The target is the bacterial peroxide stress regulator PerR, of the FUR family.

Target sequence: MDDILNKYREKGFRLTPQRVSILEFLKDNTDHPTAEDIFSGIKKTHPTISLATVYNTVQALSDIGELTELTINSERKHYDPDTSVHHHIVCTTCKKIADVFVDYSESLHLPEEILSGFQVTGNHVDFSGICTGCVE

Starting antibody Fv, with heavy (H:) and light (L:) chains each numbered sequentially: VH: QVQLQQSGAELMNPGASVKISCKSTGYTSTDYFIEWVKQRPGHGLEWMGEINIAVNEANHNEKFKGKAIFTADASSNTAYMELSSLTSEDSAVYYCARPEGPFSYGLEYWGQGTLVTVSA VL: DVLMTQTPLSLPVSLGDQASISCRSSQTSSYDDLEYALEWYLQKPGQSPKLLIYKASERFSGVPDRVSGSGSGTDFTLKISRVEAEDLGVYYCFQKDIDLYTFGGGTKLEIK

Co-folded model of the target and the binder:
């Protein structure tokens, strides 16, 4: 936590009590929250926080590479504080997102005609499914 | 170039309220904080608190909670500070200051100051 | 509560002298990296303050290289290698923390 706060301050961002609470909410969070989820979770302890503050803060964190924006749910952005290379699956019913920690780089094959035009620098795999809670 | 234009001097009676404005002009981001700073005659600078223009969200030095209220109008890039229950200790020059944008390497821009005088 | 103590309160000099102003914080920043939160300002009579130094040692644009800042922990120093008339005024250190921003009491740099 203190390392990310120092990085924020080193880049000149104003560390407010509200922004610190957002960073604390996100620390080690594996639930892939939306901005609305973050807002709801913080509003209990910071009743004066605005949704706009949450949006501005997650944007700033994404801009400095401390937060990944996930677009796997076409309806809303989700956020992942684990910025390591990994993949995700979304439940098409409830939109729950889970991490997939598998290296697919040797399993993914691009057609030769595409490879001749590009230098491949990475991959990103999004899975869709139905979670066990929603199949019932 | 960014400029901060503050409202004019105020002569006030004890117990009254006064509202001071601070308008940003020139190239400006909307996501920045306006810092409010008090300076009594013959005294140093004292930080009072701040307001984020974009989201109208304020933070206070606890010393000034209840004395000062910070608000903002993002559409006009104007911040406001209201001082209530004025006493002679509120007689001071009040400055607004801001950084260049949402990140800051200091308070690069300062208003000209607004003198508030509370009569005896 | 944070107390920022500047010494001396008044520093009389002759033009061309070296000047040194001390700033001590009663506590470190909440994140122990106070040099990222430590700034210096100059206020000339009848004027608004002007930023001189940020991050304890980085000169703001237009500040001459005879003005320098240094320090770490809770102890910081502003130095002027050759005082010129434009350097006269009151110098303030400024600490930024999460909940509280604090100015030092000021140091008046003036002619003997």
């Amino acid at each position: 936590m203190d390392d990310i706060l120092n990085k924020y301050r080193e880049k000149g961002f104003r560390l407010t009590p509200q922004r610190v609470s957002i960073l604390e909410f996100l620390k080690d969070n594996t639930d892939h929250p939306t901005a609305e989820d973050i807002f709801s979770g913080i509003k209990k302890t910071h009743p004066t926080i605005s949704l706009a503050t949450v949006y501005n803060t997650v944007q700033a964190l994404s801009d400095i590479g401390e937060l990944t924006e996930l677009t796997i749910n076409s309806e809303r952005k989700h956020y992942d504080p684990d910025t390591s290379v990994h993949h995700h699956i979304v439940c098409t019913t409830c939109k729950k997102i889970a991490d997939v920690f598998v290296d697919y780089s040797e399993s993914l094959h691009l057609p030769e005609e595409i490879l001749s035009g590009f230098q491949v620098t990475g991959n990103h795999v999004d899975f869709s499914g139905i979670c066990t809670g929603c199949v019932e | 170039q960014v400029q901060l234009q503050q409202s004019g001097a105020e002569l006030m009676n004890p117990g009254a309220s006064v509202k001071i404005s601070c308008k940003s002009t020139g190239y400006t981001s909307t996501d920045y904080f306006i810092e409010w700073v008090k300076q009594r005659p013959g005294h140093g600078l004292e930080w009072m608190g701040e307001i984020n223009i974009a989201v109208n969200e304020a933070n206070h030095n606890e010393k000034f909670k209840g004395k000062a209220i910070f608000t903002a109008d993002a559409s006009s890039n104007t911040a406001y500070m209201e001082l209530s229950s004025l006493t002679s200790e509120d007689s001071a020059v009040y400055y607004c200051a801001r950084p260049e944008g949402p990140f800051s390497y200091g308070l690069e821009y300062w208003g000209q100051g607004t003198l508030v005088t509370v009569s005896a | 509560d944070v107390l920022m103590t500047q010494t001396p309160l008044s520093l009389p000099v002759s033009l061309g002298d070296q000047a040194s102003i001390s700033c001590r914080s009663s506590q470190t920043s909440s994140y122990d990296d106070l040099e990222y939160a430590l700034e210096w300002y100059l206020q000339k009579p009848g004027q608004s303050p002007k930023l001189l130094i940020y991050k304890a040692s980085e000169r703001f644009s237009g500040v001459p290289d005879r003005v320098s800042g240094s320090g770490s922990g809770t102890d910081f120093t502003l130095k002027i290698s050759r005082v010129e008339a434009e350097d006269l005024g009151v110098y303030y250190c400024f600490q930024k923390d999460i909940d509280l921003y604090t100015f030092g009491g000021g140091t008046k740099l003036e002619i003997k």

All the structures and binding outcomes we discuss are computed by a model, not measured.

## Trial 1: H:N52T

We begin in CDR-H2 with H:N52T, which replaces an asparagine that only grazes target Arg19. Predicted binding is much weaker, and the model cannot place the antibody with confidence. So faint a contact hardly explains this, though threonine's branch next to the backbone may fit the loop poorly.

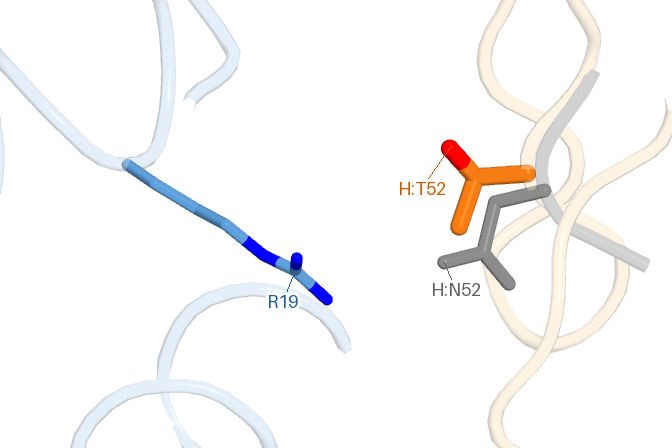
H:N52T overlaid on the earlier pose, with the old side chain gray, the new one orange and target Arg19 blue. Only one of the repeated predictions is pictured each time, with dashes for its possible hydrogen bonds; a bond that most other predictions lack is treated as absent in the text.

## Trial 2: H:D31F/H:S104R/L:Y36V

Next comes H:D31F/H:S104R/L:Y36V. H:Asp31 forms a salt bridge with target Arg19, H:Ser104 shares a backbone hydrogen bond with target Gly12, and L:Tyr36 rests against target Arg9 and Glu10.

The result is a large predicted loss, with no reliable structure to inspect. Phenylalanine cannot keep the salt bridge, which may contribute, but we cannot separate the three edits.

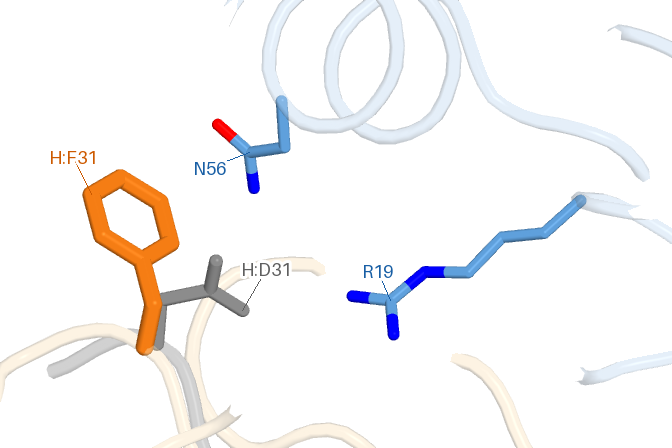
H:D31F overlaid on the earlier pose, beside target Arg19 and Asn56.

## Trial 3: H:P102R/L:Y36L/L:D99S

Still on the starting design, consider H:P102R/L:Y36L/L:D99S. H:Pro102 brushes target Gly12, Phe13 and Arg14, L:Tyr36 lies against target Arg9 and Glu10, and L:Asp99 just reaches target Pro17.

This variant comes out far behind in the prediction, and its placement is uncertain. Losing proline might loosen CDR-H3, but either light-chain edit could also be responsible.

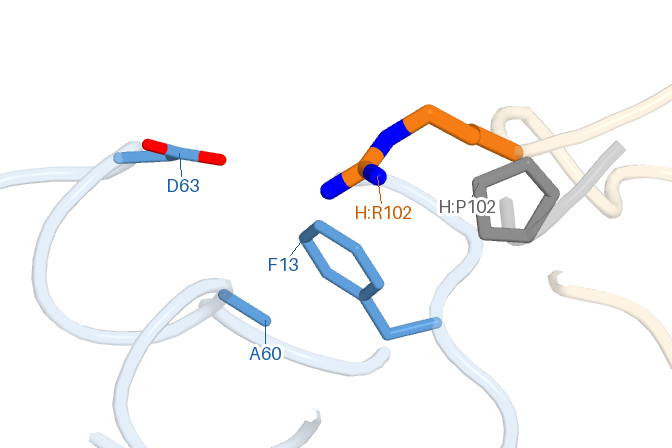
H:P102R overlaid on the earlier pose, with target Phe13, Ala60 and Asp63.

## Trial 4: L:A37V

L:A37V enlarges a CDR-L1 alanine that sits at the edge of target Arg9. Predicted binding is stronger, and this becomes the best design so far.

Valine now packs against that arginine, so its extra methyl groups probably fill space beside the long side chain. Elsewhere, L:Ile98 gains contact with target Leu15, while H:Phe103 loses its packing with target Gly12.

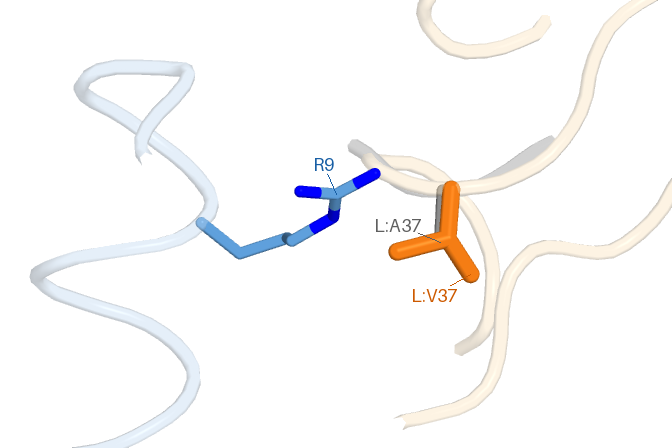
L:A37V beside target Arg9.

## Trial 5: L:D97G

In CDR-L3, L:D97G removes a side chain that has no consistent contact with the target. The variant is a much poorer predicted binder, and the model settles on no dependable arrangement. Contacts do not explain this. Glycine's flexibility may unsettle the loop in this particular sequence.

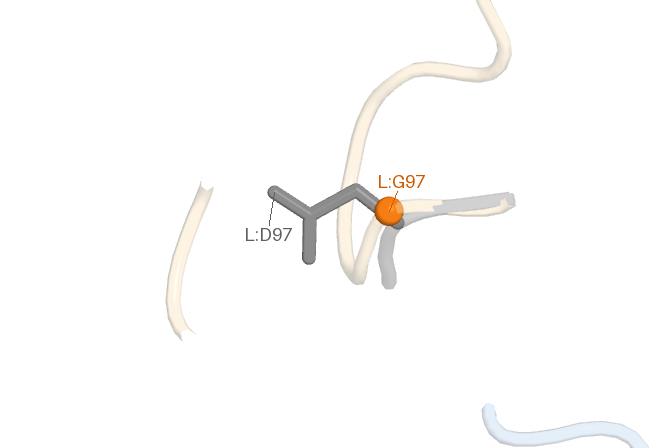
L:D97G overlaid on the earlier pose, with no target residue near enough to draw.

## Trial 6: H:E57L

H:E57L puts leucine in place of a CDR-H2 glutamate that lies against target Gln18 and Thr53 and hydrogen-bonds to the latter. The edit is computed to be strongly unfavorable, leaving no trustworthy pose. Leucine's side chain cannot accept a hydrogen bond, so it probably suits this polar patch poorly.

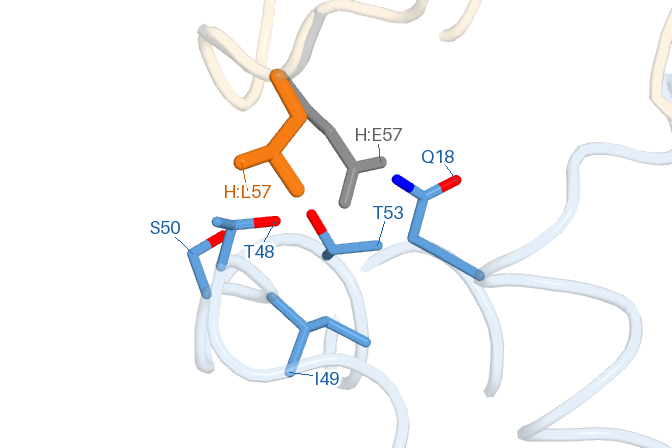
H:E57L overlaid on the earlier pose, near target Gln18, Ser50 and Thr53.

## Trial 7: H:Y105H

Now take H:Y105H, in CDR-H3. In the best design so far, this tyrosine packs along target Glu10, Lys11 and Gly12 and hydrogen-bonds to the Glu10 backbone. We get a predicted gain, and the edit is carried forward with L:A37V.

Histidine stays against target Glu10 and Gly12 and hydrogen-bonds to the backbone of both. Its smaller ring may bring polar atoms to the main chain at a better distance. The gain comes even though L:Tyr31 loses packing with target Leu15, and L:Ile98 with target Thr16.

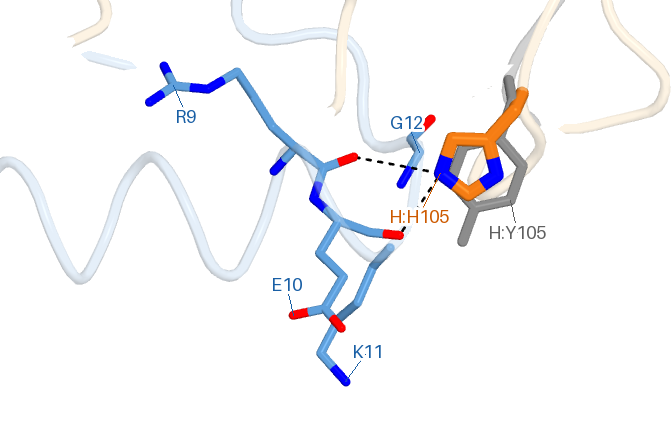
H:Y105H with target Arg9, Glu10, Lys11 and Gly12.

## Trial 8: H:N52Q

H:N52Q adds a methylene to the asparagine that now skims target Arg19 and Asn56. Predicted binding is essentially unchanged, so the best design so far stays as it is.

Glutamine does reach far enough to hydrogen-bond to target Asn56. The cost of ordering a longer side chain and stripping away its water may cancel that benefit.

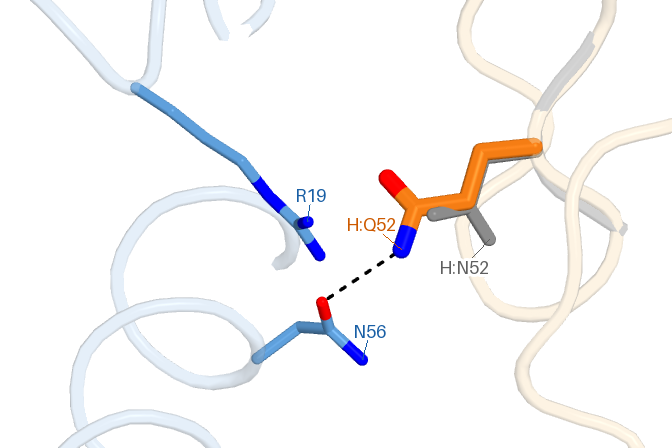
H:N52Q beside target Arg19 and Asn56.

## Trial 9: H:D31G

H:D31G removes the CDR-H1 carboxylate that pairs with target Arg19 and, in this design, hydrogen-bonds to target Asn56. The predicted loss is large, and no convincing complex emerges.

This time the position changes alone. Both glycine and the earlier phenylalanine give up the negative charge, which suggests that the salt bridge helps anchor these designs.

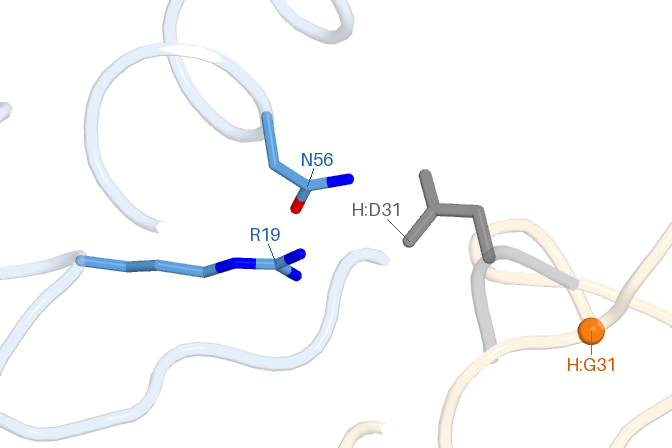
H:D31G overlaid on the earlier pose, with target Arg19 and Asn56.

## Trial 10: H:S104V

With H:S104V we change a CDR-H3 serine that at this stage makes only light contact with target Lys11 and Gly12. Predicted binding is far weaker.

Valine still grazes target Gly12, so the contacts tell us little. The loop may need a small residue here, which would also fit the loss in the variant containing H:S104R.

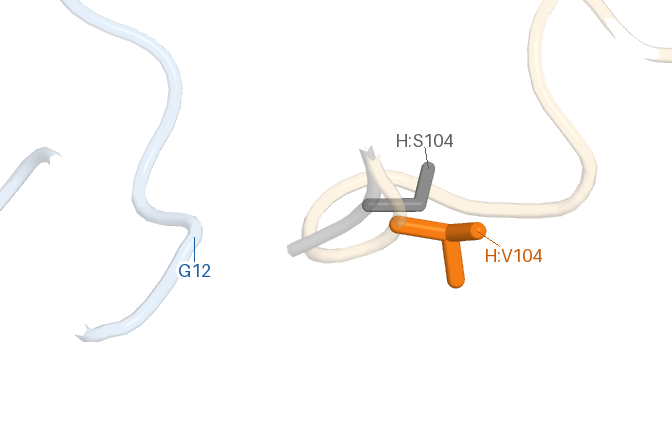
H:S104V next to target Gly12.

## Trial 11: L:Y101K

L:Y101K replaces a CDR-L3 tyrosine that both leans on target Arg14 and hydrogen-bonds to it. The lysine variant comes out far behind in the prediction, without a well-defined binding position. A likely reason is that the arginine loses an aromatic, polar partner and faces another positive charge instead.

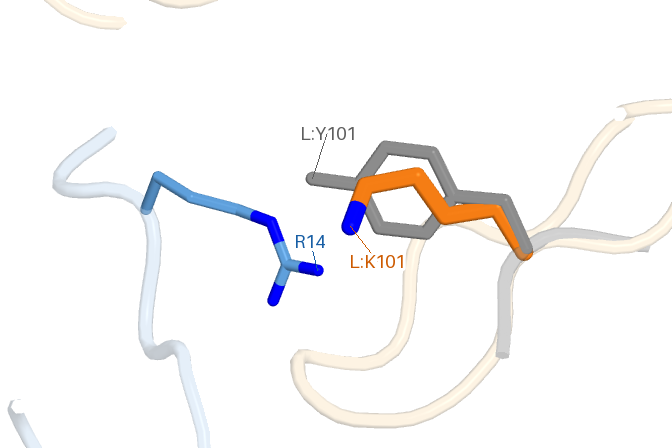
L:Y101K overlaid on the earlier pose, beside target Arg14.

## Trial 12: H:N52Q/L:Y36L/L:D97G

H:N52Q/L:Y36L/L:D97G combines edits we have met before. H:Asn52 skims target Arg19 and Asn56, L:Tyr36 covers target Asn6, Arg9 and Glu10, and L:Asp97 now just reaches target Arg14. Together the edits give a better predicted binder, and all three are kept.

H:Gln52 hydrogen-bonds to target Asn56, L:Leu36 covers the same residues as the tyrosine, and the L:Gly97 backbone hydrogen-bonds to target Arg14. L:Lys55 also gains a salt bridge with target Glu10, while L:Tyr31 loses packing with target Arg9.

Recall that H:N52Q alone is neutral, L:Y36L appears in a losing combination, and L:D97G alone is a large predicted loss before H:Y105H arrives. The edits seem to depend on their surroundings, perhaps because glycine helps only when its backbone can reach the arginine. We cannot credit any one of them.

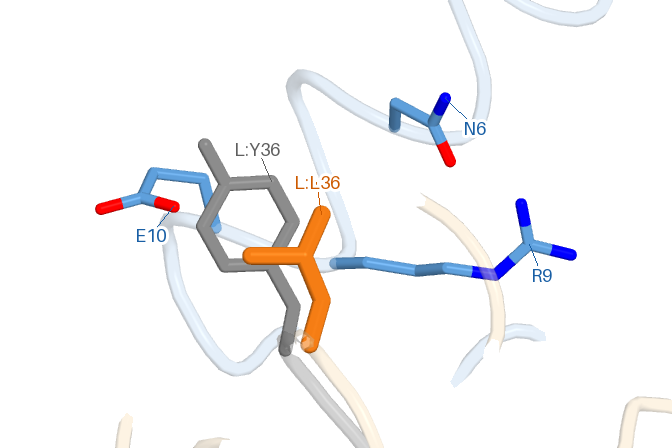
L:Y36L with target Asn6, Arg9 and Glu10.

## Trial 13: H:F33Y/L:D32I/L:I98L

We turn to H:F33Y/L:D32I/L:I98L. H:Phe33 sits against target Arg14, Thr16 and Arg19, and L:Asp32 has no regular target partner. L:Ile98 meets target Leu15, Pro17 and Val20, with its backbone hydrogen-bonded to target Arg14. The combination is computed to be highly unfavorable.

L:Ile32 picks up target Arg9, and L:Leu98 adds target Thr16. However, H:Tyr33 no longer packs against target Arg19, and L:Gly97 loses its bond to target Arg14. These losses may outweigh the new packing, though no single edit can be blamed.

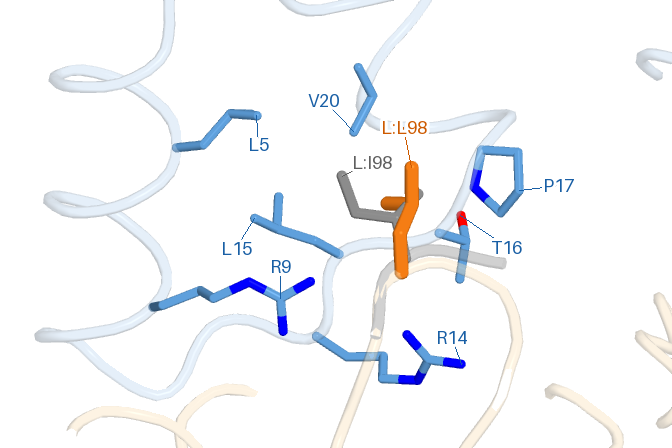
L:I98L among target Arg14, Leu15, Thr16, Pro17 and Val20.

## Trial 14: H:V55H

H:V55H changes a CDR-H2 valine nestled against Ala52, Thr53 and Asn56 on a target helix. Here we see a large predicted loss.

Histidine keeps those neighbors and hydrogen-bonds to target Asn56, but H:Gln52 loses its own bond to that residue. The edit seems to trade one bond for another while putting a larger, polar ring where a compact nonpolar group fits better.

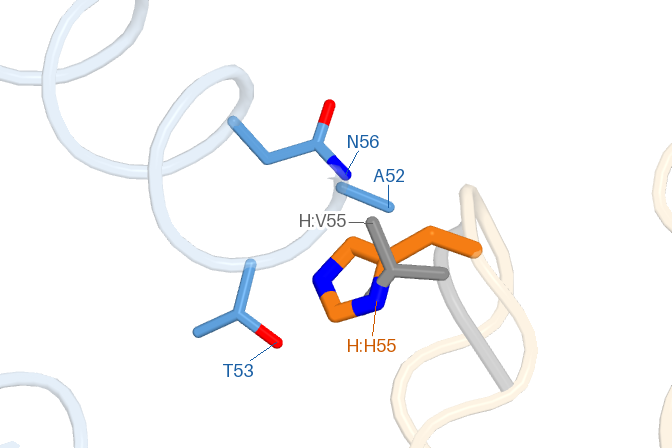
H:V55H with target Ala52, Thr53 and Asn56.

## The resulting design

The overall best design comes from trial 12 and carries H:N52Q/H:Y105H/L:Y36L/L:A37V/L:D97G. Its predicted binding is much stronger than that of the start, and its interface is modelled with confidence.

Final sequence: VH: QVQLQQSGAELMNPGASVKISCKSTGYTSTDYFIEWVKQRPGHGLEWMGEIQIAVNEANHNEKFKGKAIFTADASSNTAYMELSSLTSEDSAVYYCARPEGPFSHGLEYWGQGTLVTVSA VL: DVLMTQTPLSLPVSLGDQASISCRSSQTSSYDDLELVLEWYLQKPGQSPKLLIYKASERFSGVPDRVSGSGSGTDFTLKISRVEAEDLGVYYCFQKGIDLYTFGGGTKLEIK

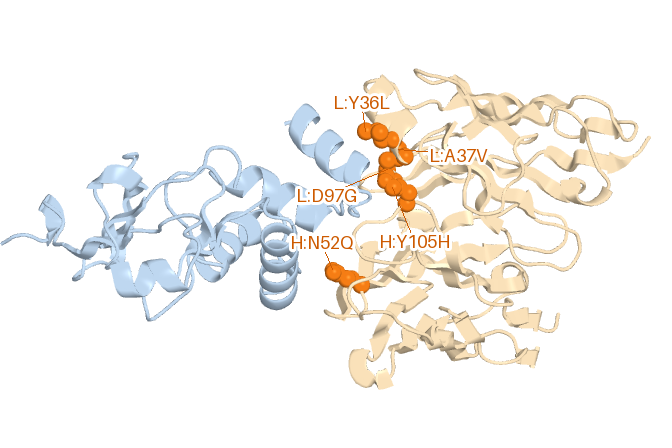
The whole final complex, with the target pale blue, the binder pale orange and side chains that differ from the start as orange spheres.

So what does PerR want from a binder? The predictions favor surrounding target Arg14 with an acid at H:Glu50, aromatic rings at H:Phe33 and L:Tyr101, and backbone hydrogen bonds from L:Gly97 and L:Ile98. That isoleucine also gives target Leu15, Pro17 and Val20 a nonpolar partner.

Around target Arg9 and Glu10, they favor aliphatic packing from L:Val37 and L:Leu36, a positive charge at L:Lys55, and a compact polar ring at H:His105. Nearby, the small H:Ser104 bonds backbone to backbone with target Gly12, and H:Phe103 covers target Phe13, Ala60 and Ile64. In CDR-H2, they favor the compact H:Val55 among polar partners: H:Gln52 for target Asn56, H:Glu57 for target Thr53, and H:Asn59 for target Gln18.

They argue against lysine beside target Arg14, threonine at H:52, extra bulk at H:55 or H:104, and removing the acid at H:57 or H:31, although the H:Asp31 salt bridge is not among the final contacts. Finally, they support H:Gln52, L:Leu36 and L:Gly97 as a set, so judge each edit together with the sequence around it.